Scientist: The target is a DUF2147 domain-containing protein from Bacteroidota.

Target sequence: MKKLLLFLALMITGSSFLFSQADKILGFWLTENDSSQVEIYKAEDGKYYGRISWLEEPNEDGKPKMDTENPDESLKSRPIMGLKLLQGFEYNQKDQEWEDGTIYDPDNGKTYDCYMWFEDDSNVLKIKGFVLGMRFLGRSTTWKRENDRNL

Starting binder sequence: SLEEKKELLEILLNKITAAQARIQSLINAGQAGSPEVAFLLDQPAIGLPAAEELAREAYPDDPGELAVMLEKIRQQRAKYEEQKAAHDAN

In silico complex, binder last:
């Protein structure tokens, strides 16, 4: 009885720690070129998503910037502000990374497979987009944690 | 190791072949201008230069096998250019 209760307490504590690790990615992130801020959030499906929450240049010719580089004609008229550029990430506890999601780049209309991780500083998010399911065929970028620029 | 690089090269070439087969199927179905073809074309666009680099690293002392691999890559690049042209025309 007492050994079972200690085991259950350890399992409960361990689960709380794991959720805290996965949630370290939540918040607001300045992209490497300083041109946008992305809010990373956890959706009801338990996966992590990211939406553009701030743009250095939100308008073009007096109108909101639109997703004009998107290869899908029906999506070209959607605004860049609020666009979900990070989609469907799952936390891998063993490897300590968010994986199995995608990143969309509205500057060129391309979508890549993607994984994200921290090294020594949880305020510096490492991101690598890749193709063909082969992580070495990719490009890395680094985002920096910030407060919400809209406040 | 060289053996690991050779395995990785074969996997990469096979994935490019599969992507190009799917692109061709979509082109043949009249969907050359589709967003799916645009997405798939990005794969050999990145994969083919990487395959050439990997081939040179995998066969540093075997010019005959390197030439075989580079010819396969050239053929896939030619296919890529044909498929991209079909996409861009739509």
């Amino acid at each position: 009885m007492k050994k079972l209760l200690l085991f259950l307490a350890l399992m409960i504590t361990g689960s709380s720690f794991l959720f805290s690790q996965a949630d370290k990615i939540l918040g607001f992130w300045l992209t490497e070129n300083d041109s946008s801020q992305v809010e990373i959030y956890k959706a009801e499906d338990g996966k992590y998503y990211g939406r553009i929450s701030w743009l250095e240049e939100p308008n073009e010719d007096g109108k909101p910037k639109m997703d004009t580089e998107n290869p899908d004609e029906s999506l070209k008229s959607r605004p860049i502000m609020g666009l979900k550029l990070l989609q469907g990430f799952e936390y891998n506890q063993k490897d300590q990374e968010w994986e199995d999601g995608t990143i969309y780049d509205p500057d060129n209309g391309k979508t890549y497979d993607c994984y994200m991780w921290f090294e020594d500083d949880s305020n510096v998010l490492k991101i690598k987009g890749f193709v063909l399911g082969m992580r070495f065929l990719g490009r890395s970028t680094t985002w920096k944690r910030e407060n919400d620029r809209n406040l | 190791s060289l053996e690991e690089k050779k395995e990785l090269l074969e996997i990469l070439l096979n994935k490019i072949t599969a992507a190009q087969a799917r692109i061709q199927s979509l082109i043949n179905a009249g969907q050359a201008g589709s967003p799916e073809v645009a997405f798939l074309l990005d794969q050999p666009a990145i994969g083919l230069p990487a395959a050439e680099e990997l081939a040179r690293e995998a066969y540093p002392d075997d010019p005959g096998e390197l030439a075989v691999m580079l010819e396969k890559i050239r053929q896939q690049r030619a296919k890529y250019e044909e498929q991209k042209a079909a996409h861009d025309a739509n």

Colleague: Every structure and effect on binding here comes from a structure prediction model, so each is presumably a reasonable guess, but none is a measurement.

Scientist: The first design is L12F. Binder L12, in helix 1, rests against target M134. What does phenylalanine do there?

Colleague: Predicted affinity falls sharply, and the model cannot place the binder with confidence. A rigid ring may be too bulky for the space leucine fills beside this target loop. The starting sequence remains the parent, the design on which edits are made.

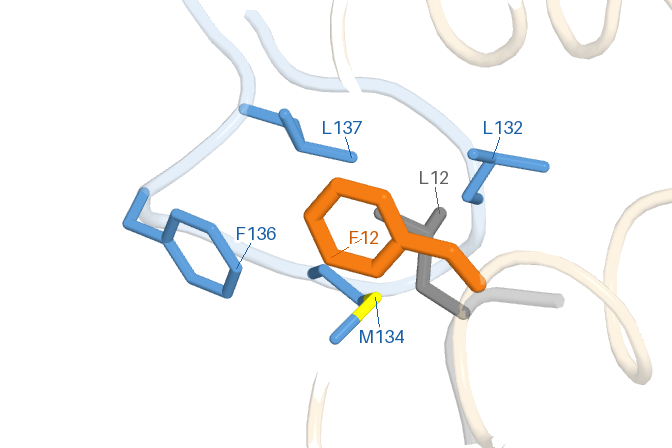
Binder edit L12F with target L132, M134, F136 and L137, showing the old side chain in gray, the new one in orange and the target's residues in blue. The close-ups each come from a single predicted structure, whose polar contacts are dashed; the text goes by what most predictions agree on, which may be fewer bonds.

Scientist: What about P35L+F39N, in helix 2? Binder P35 lies against target P71 and D72, and binder F39 against target T111.

Colleague: The pair is predicted to be neutral, so the parent stays. L35 keeps only target P71, which N39 grazes. Binder A38 loses its contact with P71, while binder K15 gains a hydrogen bond to the backbone of target L132. The losses and the gain may offset each other.

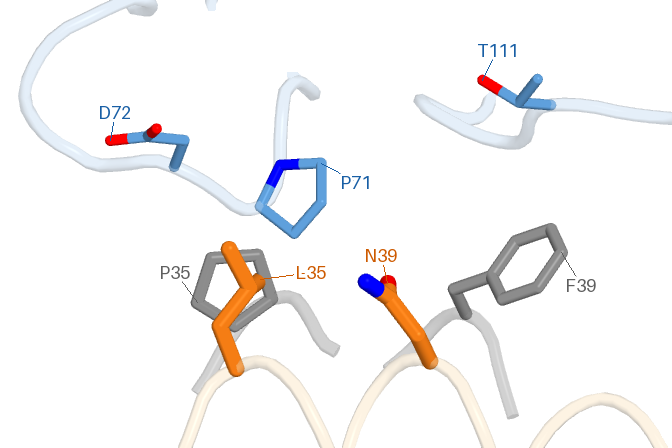
Binder edits P35L+F39N with target P71, D72 and T111.

Scientist: Further along helix 2, binder I46 contacts target V131. How does I46W fare?

Colleague: That design is less likely to bind, by the model, and is set aside. There is no reliable arrangement from which to read new contacts, but tryptophan may be too large for a spot where two compact aliphatic side chains meet.

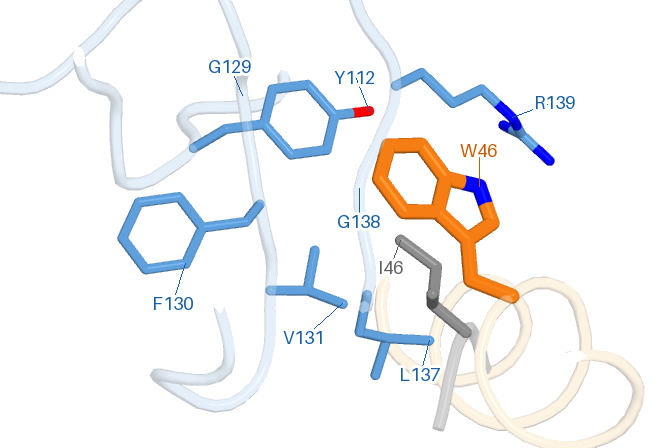
Binder edit I46W with target Y112, F130, V131, L137 and R139.

Scientist: And P35N, replacing the binder proline that touches target P71 and D72?

Colleague: Predicted affinity decreases, and the binder's placement becomes uncertain. The two proline rings make a nonpolar contact that a polar amide probably replaces poorly. The parent keeps P35.

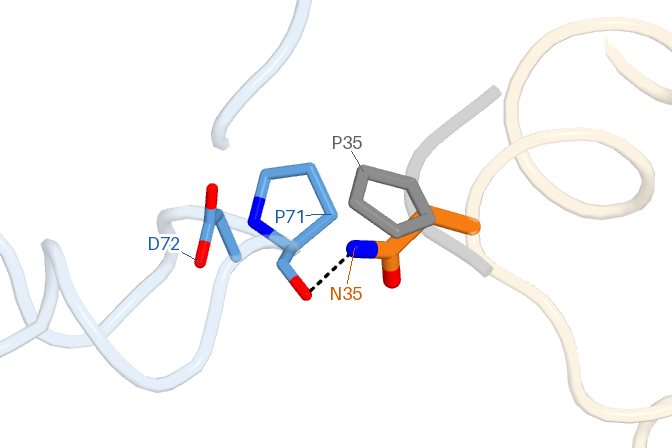
Binder edit P35N with target P71 and D72.

Scientist: Next is I16L+F39W. Binder I16, in helix 1, only brushes target L132, and binder F39 sits on target T111.

Colleague: Predicted affinity is about unchanged, and neither edit is kept. L16 makes fuller contact with target L132, whereas W39 just skims target P71 and T111. A small gain on one helix may balance a small loss on the other.

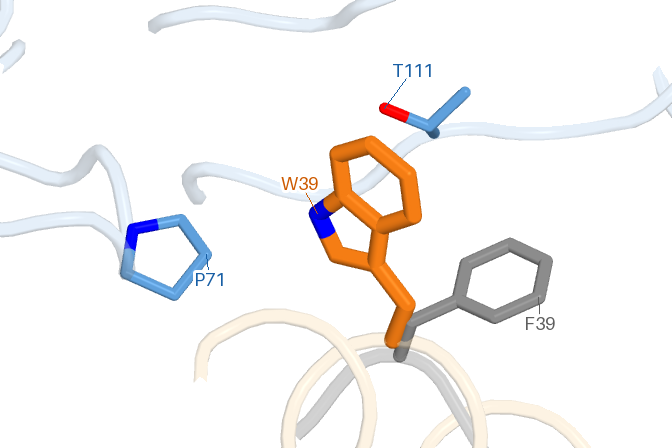
Binder edit F39W with target P71 and T111.

Scientist: Binder Q43, in helix 2, leans on target L132. What happens with Q43R?

Colleague: It is predicted to be neutral, leaving the parent as it is. R43 still lies against target L132, and binder K15 gains a hydrogen bond to that residue's backbone. Arginine and glutamine both have a flexible stem and a polar tip, which may let them serve alike.

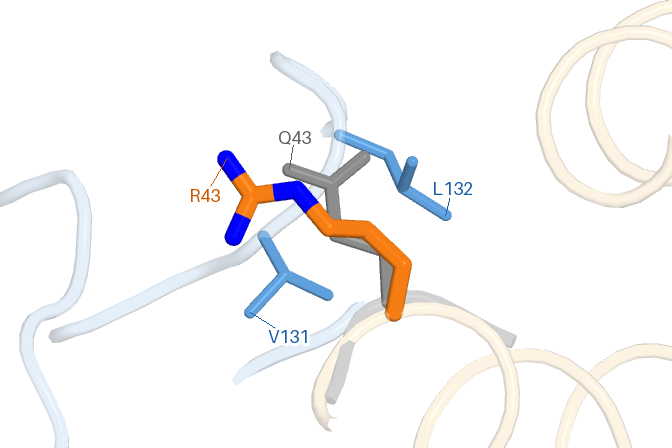
Binder edit Q43R with target V131 and L132.

Scientist: What does P35E do to the binder's contact with target P71 and D72?

Colleague: The edit is predicted to be deleterious and is dropped. The model settles on no clear complex. As with asparagine, a polar group may suit target P71 poorly, and glutamate could also repel target D72.

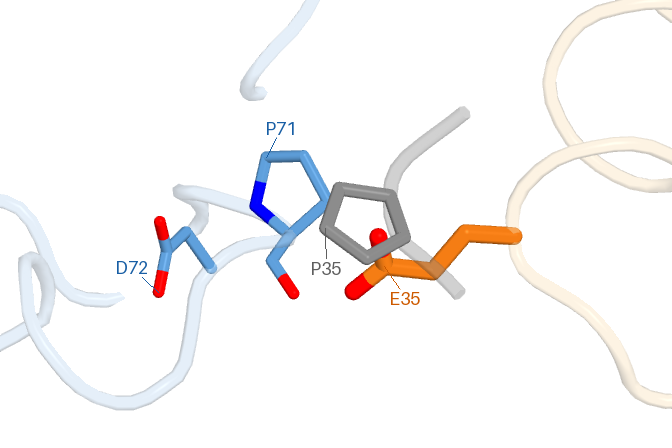
Binder edit P35E with target P71 and D72.

Scientist: L12K+I46Y changes both helices, where binder L12 meets target M134 and binder I46 meets target V131. What follows?

Colleague: A large fall in predicted affinity, so both edits are discarded. No dependable placement emerges. Lysine brings a charge to a hydrophobic contact, and tyrosine, like tryptophan, adds aromatic bulk at position 46. Either could hurt, and this design cannot separate them.

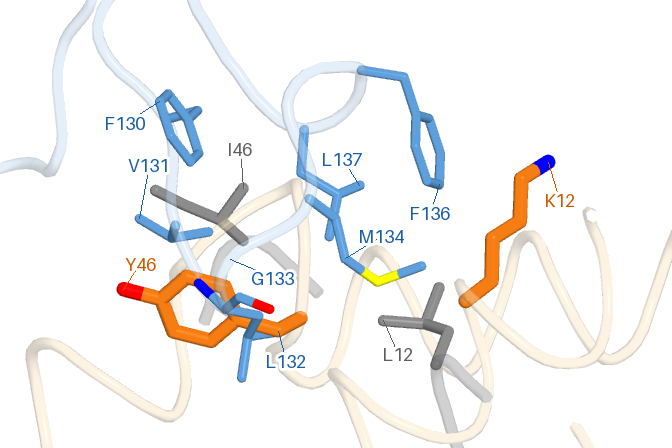
Binder edits L12K+I46Y, overlaid on the parent's pose, with target V131, L132, M134, F136 and L137.

Scientist: Binder G47, in helix 2, makes only glancing contact with target L132 and L137. How about G47F?

Colleague: By the model, this design is much less likely to bind, and glycine stays. The new contacts are uncertain. Having no side chain may be what lets the helix approach the target loop here, so a light contact need not mean spare room.

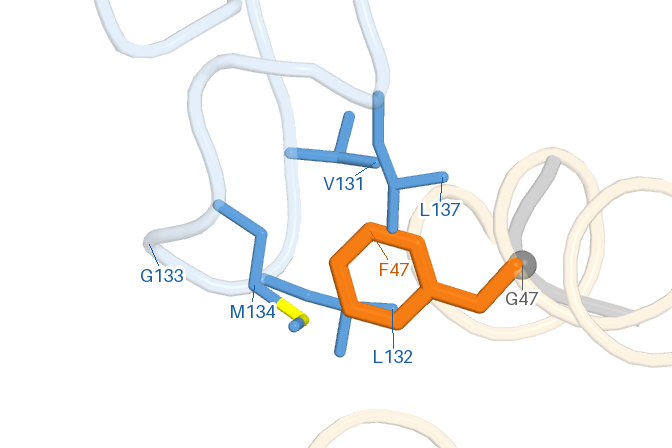
Binder edit G47F, overlaid on the parent's pose, with target V131, L132, G133, M134 and L137.

Scientist: Then P35K+D42Q. Binder P35 touches target P71 and D72, while binder D42, also in helix 2, forms a salt bridge with K110 on a target strand.

Colleague: Predicted affinity falls, and the parent is retained. The complex is too uncertain to describe, but uncharged glutamine cannot make a salt bridge. That loss may matter, although replacing the proline with another polar residue could explain the result by itself.

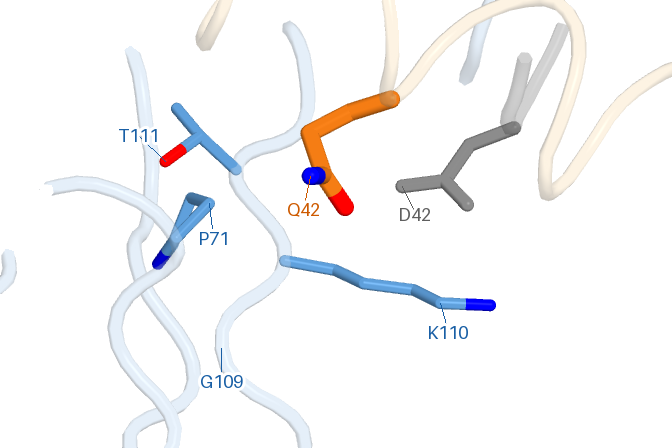
Binder edit D42Q with target P71, G109, K110 and T111.

Scientist: What of I16M, at the binder isoleucine that just reaches target L132?

Colleague: It is predicted to be deleterious and is not kept. The binder has no well-defined position, so contacts offer no explanation. Since leucine is tolerated alongside F39W, this site may prefer a branched side chain to a longer, more flexible one.

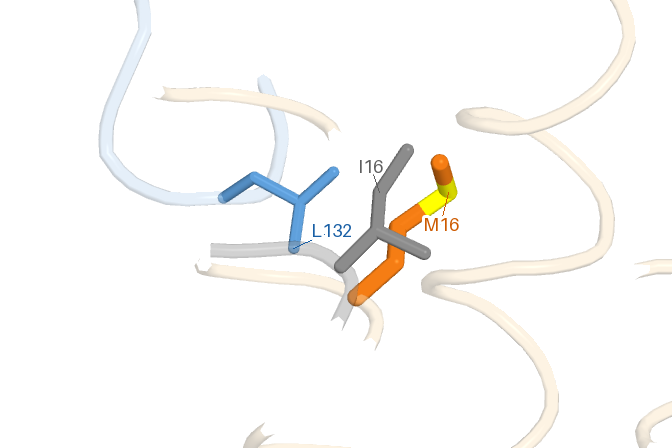
Binder edit I16M with target L132.

Scientist: Binder L54, in helix 2, lightly touches target F136. What does L54F give?

Colleague: Predicted affinity decreases, so leucine remains. Aromatic rings can stack, but the model offers no trustworthy complex showing that here. The larger side chain might instead disturb the packing of the binder's own helices.

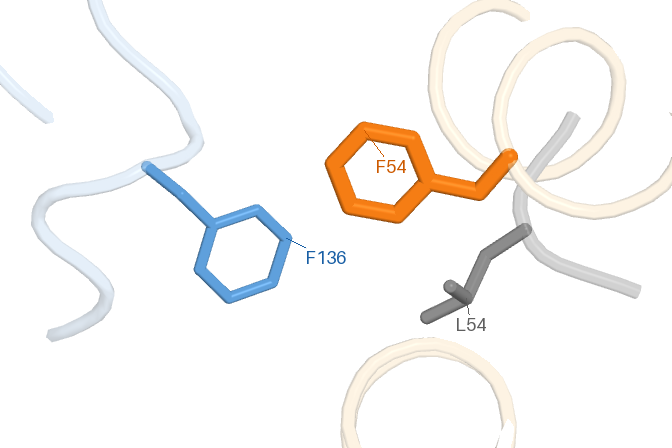
Binder edit L54F with target F136.

Scientist: Back at binder Q43, which lies against target L132, how does Q43I do?

Colleague: The model makes it less likely to bind, and the parent keeps glutamine. Its docking is unresolved. Although the target's leucine is hydrophobic, short, branched isoleucine may lack the reach or the polar tip that glutamine and arginine share.

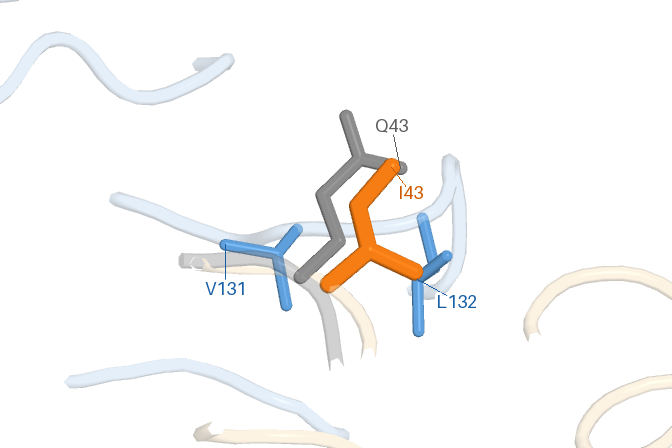
Binder edit Q43I, overlaid on the parent's pose, with target V131 and L132.

Scientist: And G47K, where the binder's glycine skirts target L132 and L137?

Colleague: This is predicted to be strongly deleterious and is dropped. The binder again lacks a convincing placement. Flexible, charged lysine fares like rigid, nonpolar phenylalanine, which suggests that size is the shared problem.

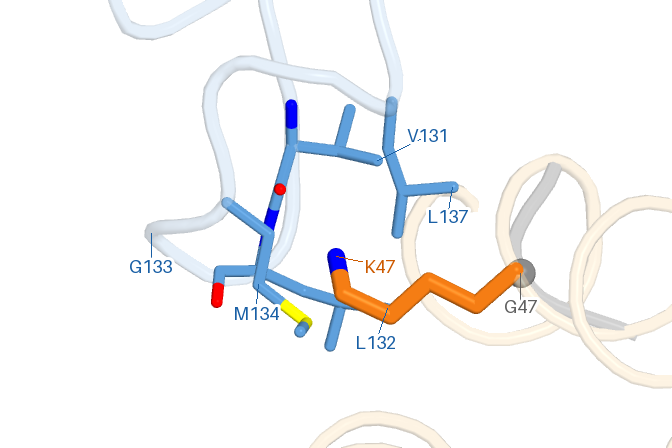
Binder edit G47K, overlaid on the parent's pose, with target V131, L132, G133, M134 and L137.

Scientist: Binder I11, in helix 1, rests on target M134. What is the effect of I11P?

Colleague: Predicted affinity rises, and this design becomes the parent. P11 has only faint contact with target M134, but binder Q43 gains a hydrogen bond to the backbone of target L132. Proline lacks a backbone amide hydrogen and usually disrupts a helix. Here it might bend helix 1 so that the target loop sits better, though the local contact does not explain the gain.

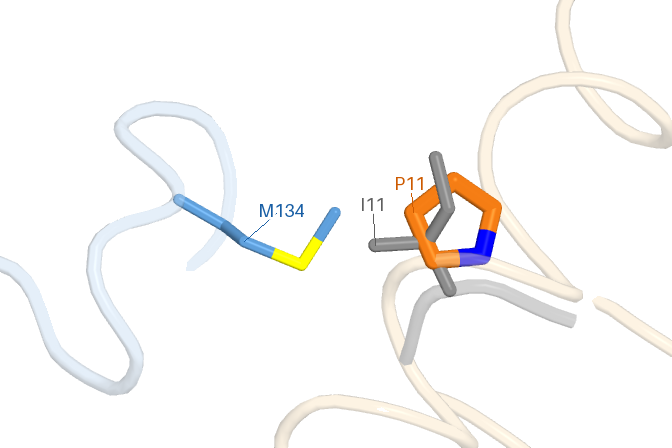
Binder edit I11P with target M134.

Scientist: On that parent comes A19N+F39G. Binder A19, in helix 1, grazes target L132, and binder F39 contacts target T111.

Colleague: Predicted affinity increases greatly, and both edits join I11P in the new parent. N19 settles against target L132, while G39 has no consistent contact with the target. Asparagine's longer reach may help enclose that leucine, and removing the phenyl ring may let helix 2 sit more comfortably. Neither edit appears alone, so the credit cannot be assigned.

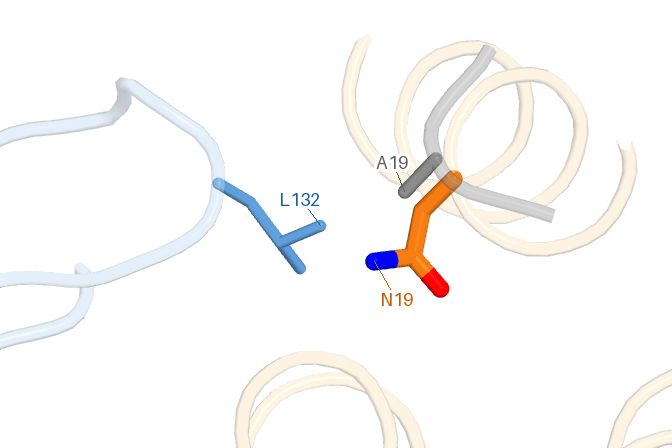
Binder edit A19N with target L132.

Scientist: What about L8D+P35K? In this parent, binder L8 in helix 1 touches target F136, and binder P35 still meets target P71 and D72.

Colleague: The pair is predicted to be highly deleterious, and the parent stands. D8 remains against target F136, while K35 forms a salt bridge with target D72 but loses P71. Placing a carboxylate against a hydrophobic ring, giving up the proline contact, or both probably cost more than the salt bridge returns.

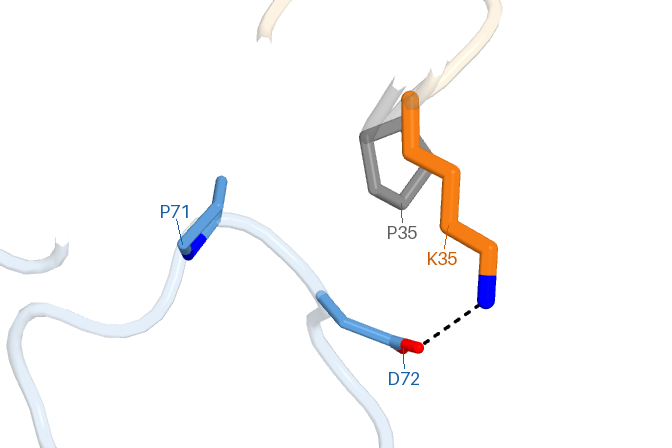
Binder edit P35K with target P71 and D72.

Scientist: Which design comes out best overall?

Colleague: The one carrying I11P+A19N+F39G. Its predicted affinity is far above that of the start, and its interface is modelled with confidence.

Final binder sequence: SLEEKKELLEPLLNKITANQARIQSLINAGQAGSPEVAGLLDQPAIGLPAAEELAREAYPDDPGELAVMLEKIRQQRAKYEEQKAAHDAN

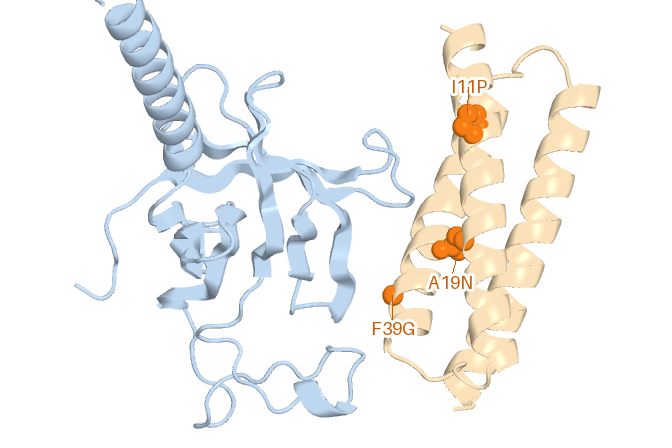
The whole final complex, with the target in pale blue, the binder in pale orange and the edits I11P+A19N+F39G as orange spheres.

Scientist: So what does this target want from a binder?

Colleague: The predictions favor a close fit around the target's hydrophobic loop residues V131, L132, M134, F136 and L137. From binder helix 1, L8 meets target F136, L12 meets target M134 and L137, K15 lies along target L132 and M134, and N19 touches target L132. From binder helix 2, I46 and Q43 contact target V131, and Q43 also rests on target L132 and hydrogen bonds to its backbone. Outside that loop, binder P35 and A38 sit on target P71, and binder D42 pairs with target K110.

On the binder, they favor medium-sized aliphatic side chains at 12, 16, 46 and 54, and probably at 8, along with a flexible, polar-tipped residue at 43 and glycine at 47. Position 35 appears to suit proline or perhaps leucine. An acid at 42 looks useful, though no design isolates it. Proline at 11 is favored in this binder, as is N19 together with G39.

The predictions argue against aromatic rings at binder positions 12, 46 and 54, bulk at 47, methionine at 16, isoleucine at 43, and polar or charged residues at 35. Charges at 8 and 12, facing the target's hydrophobic loop, also look best avoided, although that evidence comes only from paired edits.